# Shaping a minibinder interface with 4-hydroxybenzoyl-CoA thioesterase

The target is 4-hydroxybenzoyl-CoA thioesterase from Micrococcales: MRRFSRLAWLSTRAPKLPPLDIYDVCRSPRRVWIGDLDELRHMNNGAYLSNLDHARQELVVRTGLWRRMRDAGMYPVVGAQMIAYRRSLELGQRYVIESRFLGLDDRAAYLEQRFVVDGEVYARAYVQGRFLYDRGGTVPMDELARVSGMDPTTHPLPEWMHDWASRIRLPGTRTPAPSTWD

The starting design is a helical minibinder of 74 residues: MDFKEQVLELLKFYRSYPKEEIRKDPIDFIDKLGEKLIEKYNLKSEEDILEAFNFALQFFEYIEYLEEEKGFKF

In silico complex, binder last:
């Protein structure tokens, strides 16, 4: 089976929507599908993360970031994410994922995403996005800022996000990370 | 509210469409699904149009999952 490329679809055939500035909120309207459900008929936790990823693809395409990254030989990966659930989403329910860049640290870009129904937050996520070169290696912040148009002087990360990033950090792959328990 | 009716409409369209043409250009097919919904429901607003294309994409991904992983034939 030939693999479908969502990013190609978004880049070439998605509606010609007004472009977004890099810090704008991207609204991604969606429906809860049968494949999103767990055995209790609510959106399963894995589906939340998948739908967040699709909404991030919409954000990076509509802000022009996707094209600028690809022209610079860069691609994004998720380094970490967290999500809090307030109310369950159910089959057929209409919702919007709101996605927005918060800022940069020395290694990553950070986003806030929200599942919204009729203006009310049903779930909220924070995502740490790292950037890698096609040729290998991590993209430094000054290059990411240049390519993205993000500016840590005008949009500094909140202190709690710096703390979160520090607490969840895992060793780089060049350092052993044995699984031990205290 | 109209979730079931929209699924049935897209399924009807999918079943009648040449599968080899879908394989050749799945992006174009997904766009045709979205256009079907836009026309059927006379959608006008930017957000309703975007929702229709997202729904078409969700439909296509789910149908492919059912055929590939669960053995359904549509």
């Amino acid at each position: 089976m030939r693999r479908f490329s969502r990013l190609a679809w978004l880049s070439t055939r998605a509606p010609k929507l007004p472009p977004l500035d890099i810090y704008d909120v991207c609204r991604s309207p969606r429906r809860v599908w049968i494949g999103d459900l767990d055995e209790l008929r609510h959106m399963n936790n894995g589906a939340y993360l998948s739908n967040l990823d699709h909404a991030r693809q919409e954000l990076v395409v509509r802000t022009g970031l996707w094209r600028r990254m690809r022209d610079a030989g860069m691609y994004p990966v998720v380094g970490a994410q967290m999500i809090a659930y307030r109310r369950s989403l159910e089959l057929g329910q209409r919702y919007v994922i709101e996605s927005r860049f918060l800022g940069l640290d020395d290694r990553a870009a950070y986003l806030e995403q929200r599942f919204v129904v009729d203006g009310e937050v049903y779930a909220r996520a924070y995502v740490q996005g790292r950037f890698l070169y096609d040729r290998g290696g991590t993209v430094p912040m000054d290059e990411l800022a240049r390519v993205s148009g993000m500016d840590p002087t005008t949009h500094p990360l909140p202190e709690w996000m710096h703390d979160w990033a520090s607490r969840i950090r895992l060793p780089g792959t060049r350092t052993p990370a044995p699984s031990t328990w205290d | 509210m109209d979730f079931k009716e929209q699924v049935l409409e897209l399924l009807k369209f999918y079943r009648s469409y040449p599968k080899e043409e879908i394989r050749k250009d799945p992006i174009d097919f997904i766009d045709k699904l979205g256009e079907k919904l836009i026309e059927k429901y006379n959608l006008k607003s930017e957000e309703d149009i975007l929702e229709a294309f997202n729904f078409a994409l969700q439909f296509f991904e789910y149908i492919e999952y059912l055929e590939e992983e669960k053995g359904f034939k549509f």

On one side of the site, the target's Phe4 and Trp9 form an aromatic patch that meets binder helices 3 and 4. On the other, binder helices 1 and 4 surround the target's Trp33. Helix 4 also crosses the target's Pro29, where acidic binder side chains pair with target Arg27, Arg31 and Arg94.

All structures here, and all verdicts on binding, are computed rather than measured. Each mutant is built on and compared with the baseline, the best design so far, and its substitutions carry forward only if it does better.

## Helix 1 and the face of helix 4

The model says that changing phenylalanine 3 to histidine weakens the interface. In helix 1, the binder's Phe3 rests against target Trp33, Leu91 and Gly92. Histidine gives up Gly92 and makes a hydrogen bond to the target's Ile34 backbone, while binder Gln6 and Phe55 lose touch with target Arg31. The new bond apparently does not repay the cost of a smaller, more polar ring.

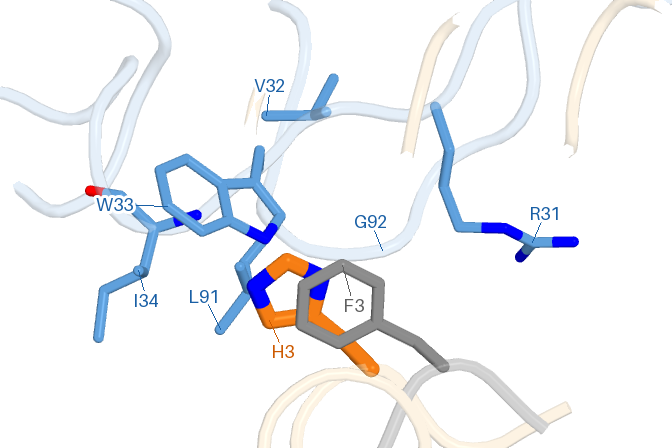
Phenylalanine 3 (old side chain, gray) to histidine (new, orange), with target Trp33, Ile34, Leu91 and Gly92 in blue. Each close-up shows one of several predicted models, with close polar atoms joined by dashes; the text goes by what most predictions agree on, which may be fewer bonds.

If asparagine 54 were changed to valine and phenylalanine 59 to tyrosine, binding would probably be severely compromised. In helix 4, binder Asn54 hydrogen-bonds to the target's Pro29 backbone, and binder Phe59 leans on target Trp33. The mutant cannot be placed reliably on the target, so its contacts are unknown. Valine cannot supply that hydrogen bond and tyrosine adds a hydroxyl to a nonpolar contact, so either could be responsible.

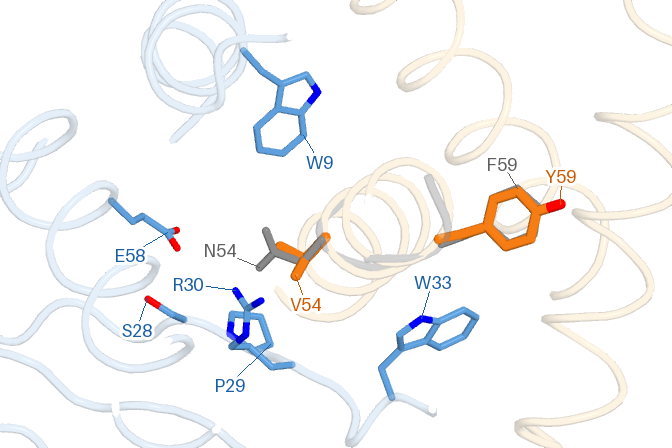
Asparagine 54 to valine and phenylalanine 59 to tyrosine, with target Pro29, Trp33 and Glu58.

In the phenylalanine 3 to alanine mutant, predicted recognition of the target is poorer than in the baseline. Alanine only grazes target Arg31 and reaches none of the ring's former partners. This suggests that the position needs nonpolar bulk.

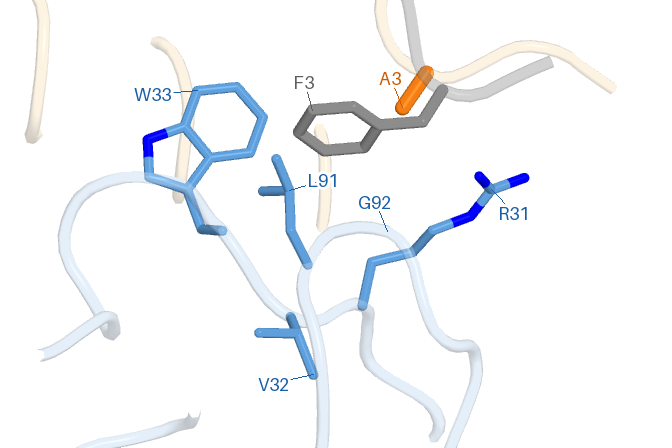
Phenylalanine 3 to alanine, with target Arg31, Trp33, Leu91 and Gly92.

Following the substitutions glutamine 6 to tyrosine and glutamate 61 to proline, the modelled complex shows impaired binding. Binder Tyr6 loses glutamine's hydrogen bond to target Arg31 and finds no lasting partner. Binder Pro61 trades a salt bridge with target Arg6 for contact with target Phe4. Proline lacks a backbone amide hydrogen and may also strain helix 4, but the effects of the substitutions cannot be separated.

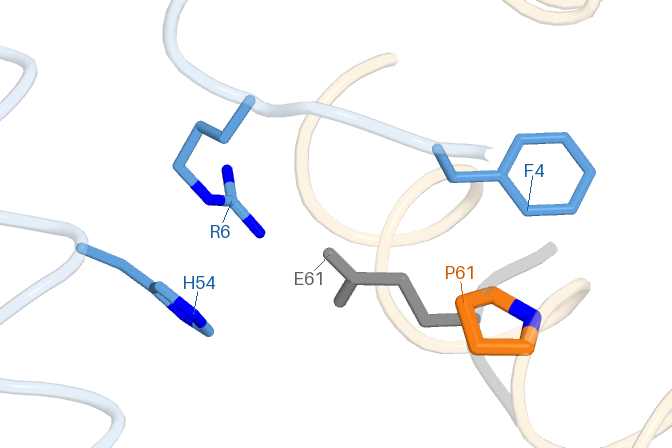
Glutamate 61 to proline, with target Phe4, Arg6 and His54.

## Around the target's Pro29

Changing leucine 50 to isoleucine seems, in the model, to help binding. This helix 4 residue keeps its contact with target Pro29 and now also meets target Leu17. Nearby, binder Glu46 gains a salt bridge with target Arg62, and binder Asn54 a hydrogen bond to target Glu58. Branching closer to the backbone may seat this stretch of helix more snugly. Ile50 enters the baseline.

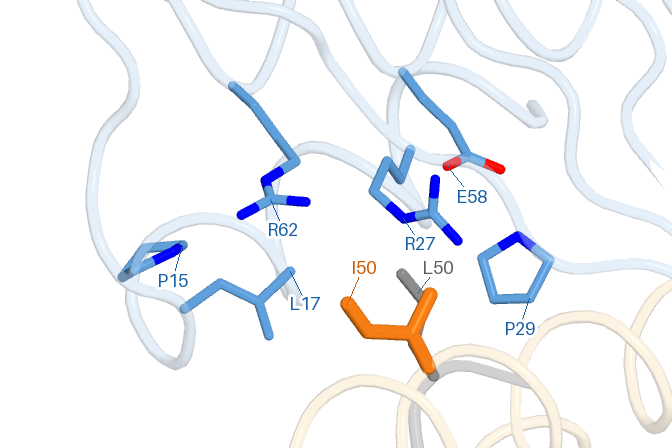
Leucine 50 to isoleucine, with target Leu17, Pro29, Glu58 and Arg62.

According to the model, changing isoleucine 49 to methionine leaves the interface about as strong as before. The binder's isoleucine only brushes target Arg13, and methionine makes no persistent contact, so little is lost or gained. The baseline keeps Ile49.

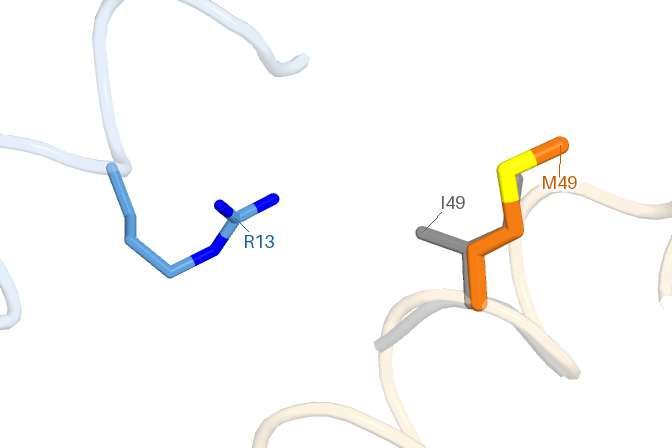
Isoleucine 49 to methionine, with target Arg13.

If glutamate 51 were changed to methionine and phenylalanine 55 to tryptophan, binding would be expected to suffer. Binder Met51 touches target Pro29 and Arg94 but cannot form glutamate's salt bridges with target Arg31 and Arg94. Binder Trp55 meets target Arg31 and Trp33 as phenylalanine does, while binder Gln58 loses its hydrogen bond to that Trp33. The missing charge is a plausible cause, though the larger ring may contribute.

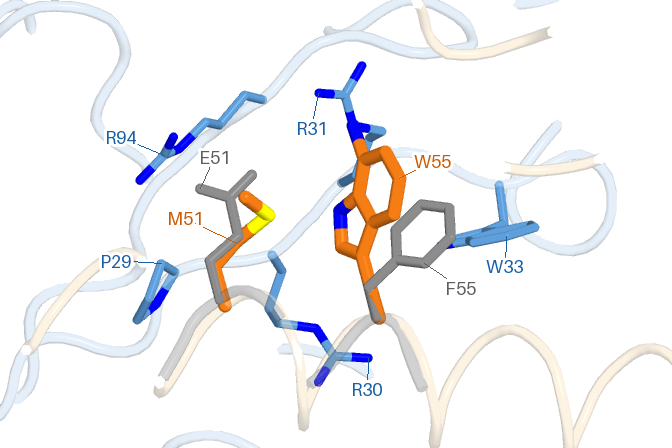
Glutamate 51 to methionine and phenylalanine 55 to tryptophan, with target Pro29, Arg31, Trp33 and Arg94.

## Around the target's Trp9

In the aspartate 31 to asparagine mutant, computed recognition improves over the baseline. This helix 3 residue keeps its hydrogen bond to target Trp9 and adds one to target Thr12, while binder Ile27 picks up contact with target Phe4. An amide can donate hydrogen bonds as well as accept them, which may suit these neutral partners better than a carboxylate does. Asn31 carries forward.

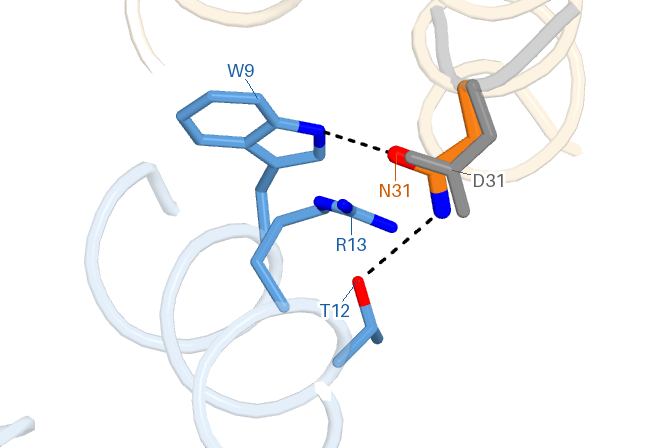
Aspartate 31 to asparagine, with target Trp9, Thr12 and Arg13.

After leucine 57 is changed to isoleucine, the complex shows weaker predicted binding. From helix 4, binder Leu57 lies against target Phe4, Arg6 and Trp9, and isoleucine no longer reaches Arg6. The contacts just gained by binder Asn31 and Ile27 also vanish, as does that of binder Gln58 with target Arg30. The same swap that helps at position 50 appears to disturb the fit here.

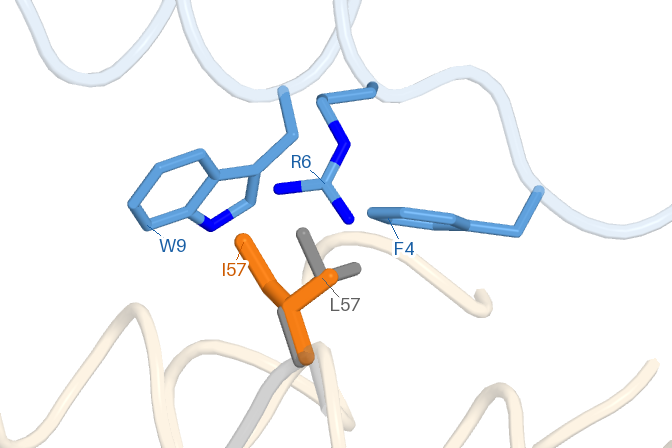
Leucine 57 to isoleucine, with target Phe4, Arg6 and Trp9.

Changing leucine 57 to methionine seems to hurt modelled binding. Methionine keeps all of leucine's partners, yet binder Asn31 again loses target Thr12 and binder Gln58 loses target Arg30. Together, these mutants suggest that leucine's particular shape keeps other parts of the interface in place.

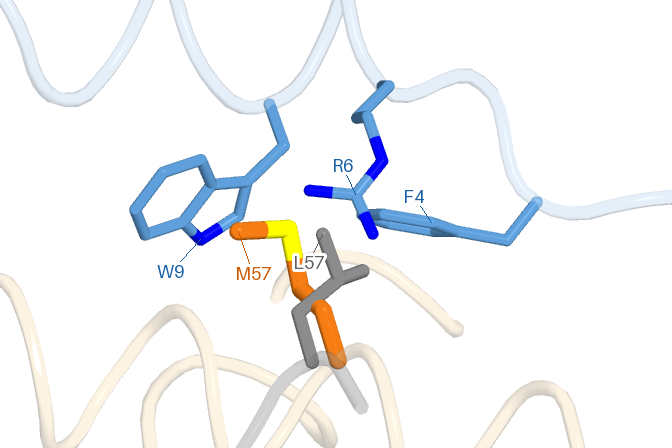
Leucine 57 to methionine, with target Phe4, Arg6 and Trp9.

## The flanks of the site

The model finds that changing phenylalanine 3 to methionine leaves binding roughly intact. In the current baseline the ring touches target Arg31, Trp33 and Gly92, whereas methionine touches only Trp33. A sizeable nonpolar side chain on that tryptophan appears sufficient, even without a ring. The baseline retains Phe3.

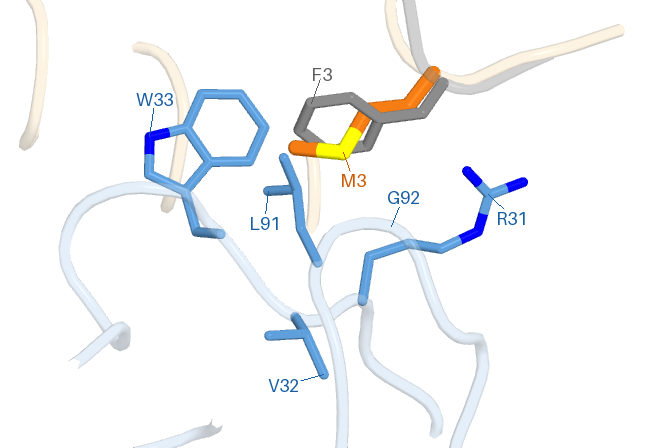
Phenylalanine 3 to methionine, with target Arg31, Trp33 and Gly92.

If glutamate 46 were changed to proline and phenylalanine 60 to arginine, predicted binding would hardly move. Binder Pro46 stays against target Pro18 but loses the salt bridge with target Arg62, and binder Arg60 gives up the ring's contact with target Phe4. A new salt bridge between binder Glu47 and target Arg94 may compensate, or the lost contacts may matter little. Neither substitution is kept.

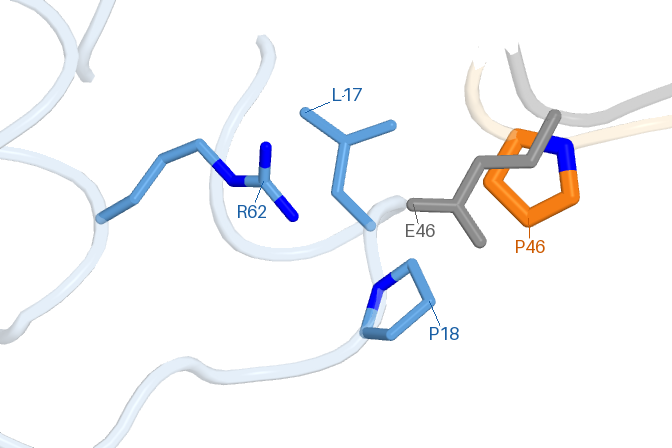
Glutamate 46 to proline, with target Leu17, Pro18 and Arg62.

In the isoleucine 27 to leucine mutant, modelled recognition falls below that of the baseline. Either side chain reaches from helix 3 to target Phe4, Ala8 and Trp9, and binder Glu64 even gains contact with target Arg3. The contacts do not explain this result.

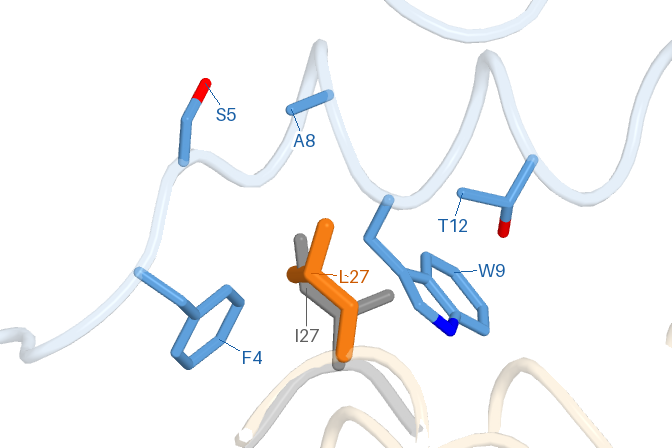
Isoleucine 27 to leucine, with target Phe4, Ala8 and Trp9.

Following the change of phenylalanine 3 to histidine, now in a binder carrying Asn31 and Ile50, computed binding is again impaired. Histidine keeps target Trp33 and Gly92 but loses target Arg31, while binder Glu47 gains a salt bridge with target Arg94. Since methionine also loses Arg31 without penalty, histidine's polarity is the likelier problem.

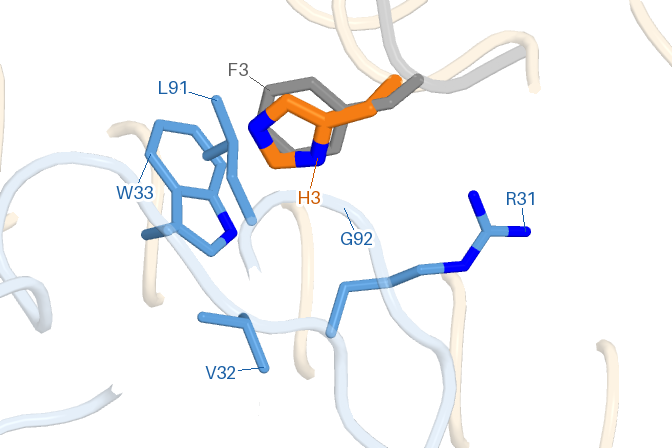
Phenylalanine 3 to histidine, with target Arg31, Trp33 and Gly92.

## Along helix 4

Changing glutamine 6 to methionine together with isoleucine 49 to tyrosine seems to help predicted binding. Where isoleucine only skims target Arg13, binder Tyr49 hydrogen-bonds to it and lies against target Leu17. Binder Met6 loses the hydrogen bond to target Arg31, scarcely touching it, and binder Gln58 loses its bond to target Trp33. Tyrosine's long ring and polar tip offer a plausible explanation, but neither substitution is tested alone. Both join the baseline.

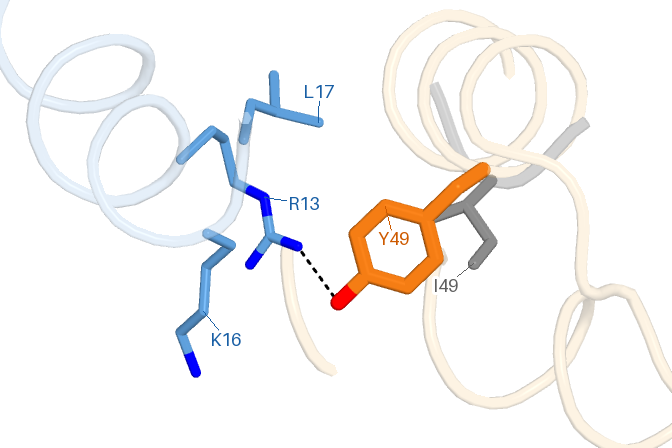
Isoleucine 49 to tyrosine, with target Arg13, Lys16 and Leu17.

The model indicates that changing glutamate 64 to glycine leaves interface strength much the same. The glutamate has no stable target partner, and glycine makes only a glancing contact with target Arg2. Binder Tyr14 and Phe60 also begin to engage that arginine, without evident benefit. Glu64 stays in the baseline.

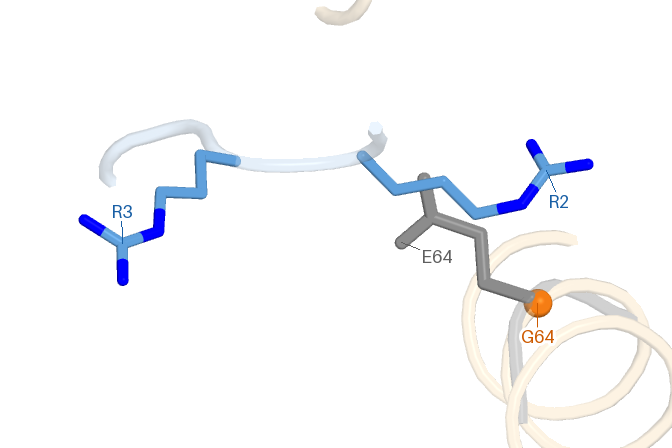
Glutamate 64 to glycine, with target Arg2 and Arg3.

If glutamate 51 were changed to isoleucine, binding would be expected to fall sharply. Isoleucine fits against target Pro29, Arg30, Arg31 and Arg94, but the salt bridges with Arg31 and Arg94 are gone. As the earlier mutant containing Met51 also suggests, nonpolar contact seems a poor replacement for a negative charge among these arginines.

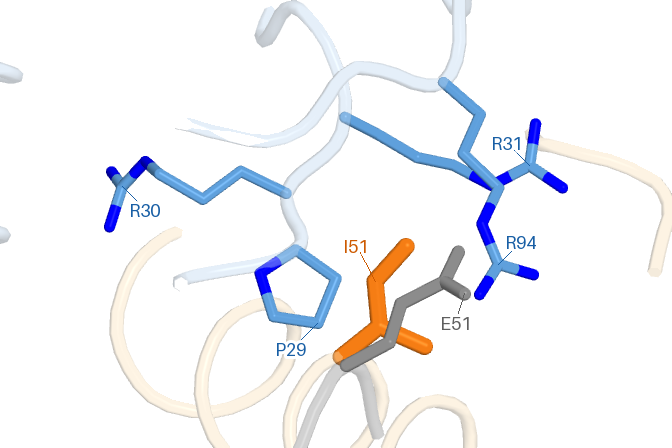
Glutamate 51 to isoleucine, with target Pro29, Arg30, Arg31 and Arg94.

Following the substitutions isoleucine 50 to methionine and leucine 57 to isoleucine, the complex shows poorer predicted binding. Binder Met50 keeps target Leu17 and Pro29 and adds target Trp9, while binder Ile57 again loses target Arg6. Binder Gln58 regains its hydrogen bond to target Trp33, but binder Asn31 and Tyr49 lose theirs to target Thr12 and Arg13. Because Ile57 is unfavorable alone, the effect of Met50 remains unclear.

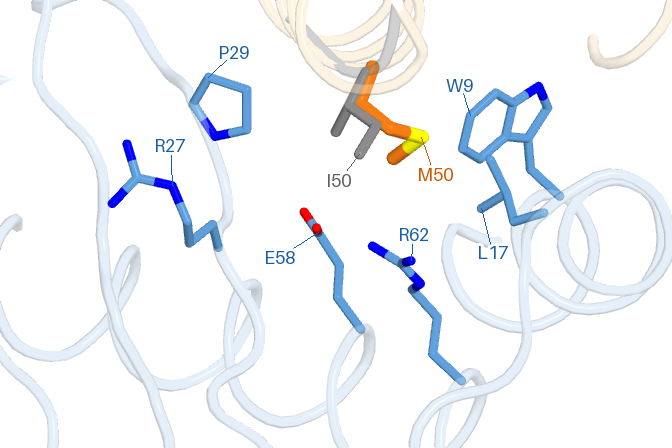
Isoleucine 50 to methionine, with target Trp9, Leu17 and Pro29.

## The whole interface

The best design overall is: MDFKEMVLELLKFYRSYPKEEIRKDPIDFINKLGEKLIEKYNLKSEEDYIEAFNFALQFFEYIEYLEEEKGFKF

It carries glutamine 6 to methionine, aspartate 31 to asparagine, isoleucine 49 to tyrosine and leucine 50 to isoleucine. Its predicted binding is far better than that of the starting design, and its interface is modelled with confidence.

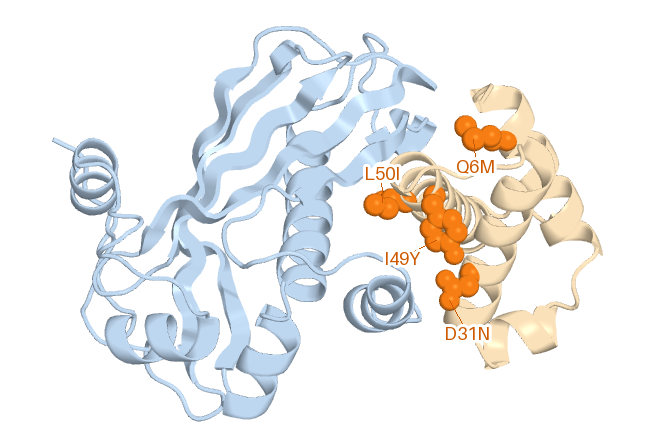
The final complex, with the target in pale blue, the binder in pale orange and the side chains that differ from the start as orange spheres.

The predictions favor a binder that covers the target's aromatic residues with well-fitted nonpolar side chains. Against target Trp33, binder position 3 does best with phenylalanine or methionine, alongside binder Val7, Phe55, Phe59 and Tyr62. Against target Phe4 and Trp9 the preference is narrower, with binder Ile27 and Leu57 each outperforming its own isomer. Isoleucine at binder position 50 suits the surface formed by target Leu17 and Pro29.

Among polar contacts, the predictions favor glutamate at binder position 51 for target Arg31 and Arg94, and a neutral amide at 31 for target Trp9 and Thr12. They also favor tyrosine at 49, reaching target Arg13 and Leu17, at least when paired with methionine at 6. Binder positions 46, 60 and 64 tolerate the changes tried.

The predictions argue against a small or polar residue at binder position 3, a nonpolar one at 51, and reshaped side chains at 27 or 57. They also disfavor the binder combinations Tyr6 with Pro61 and, strongly, Val54 with Tyr59.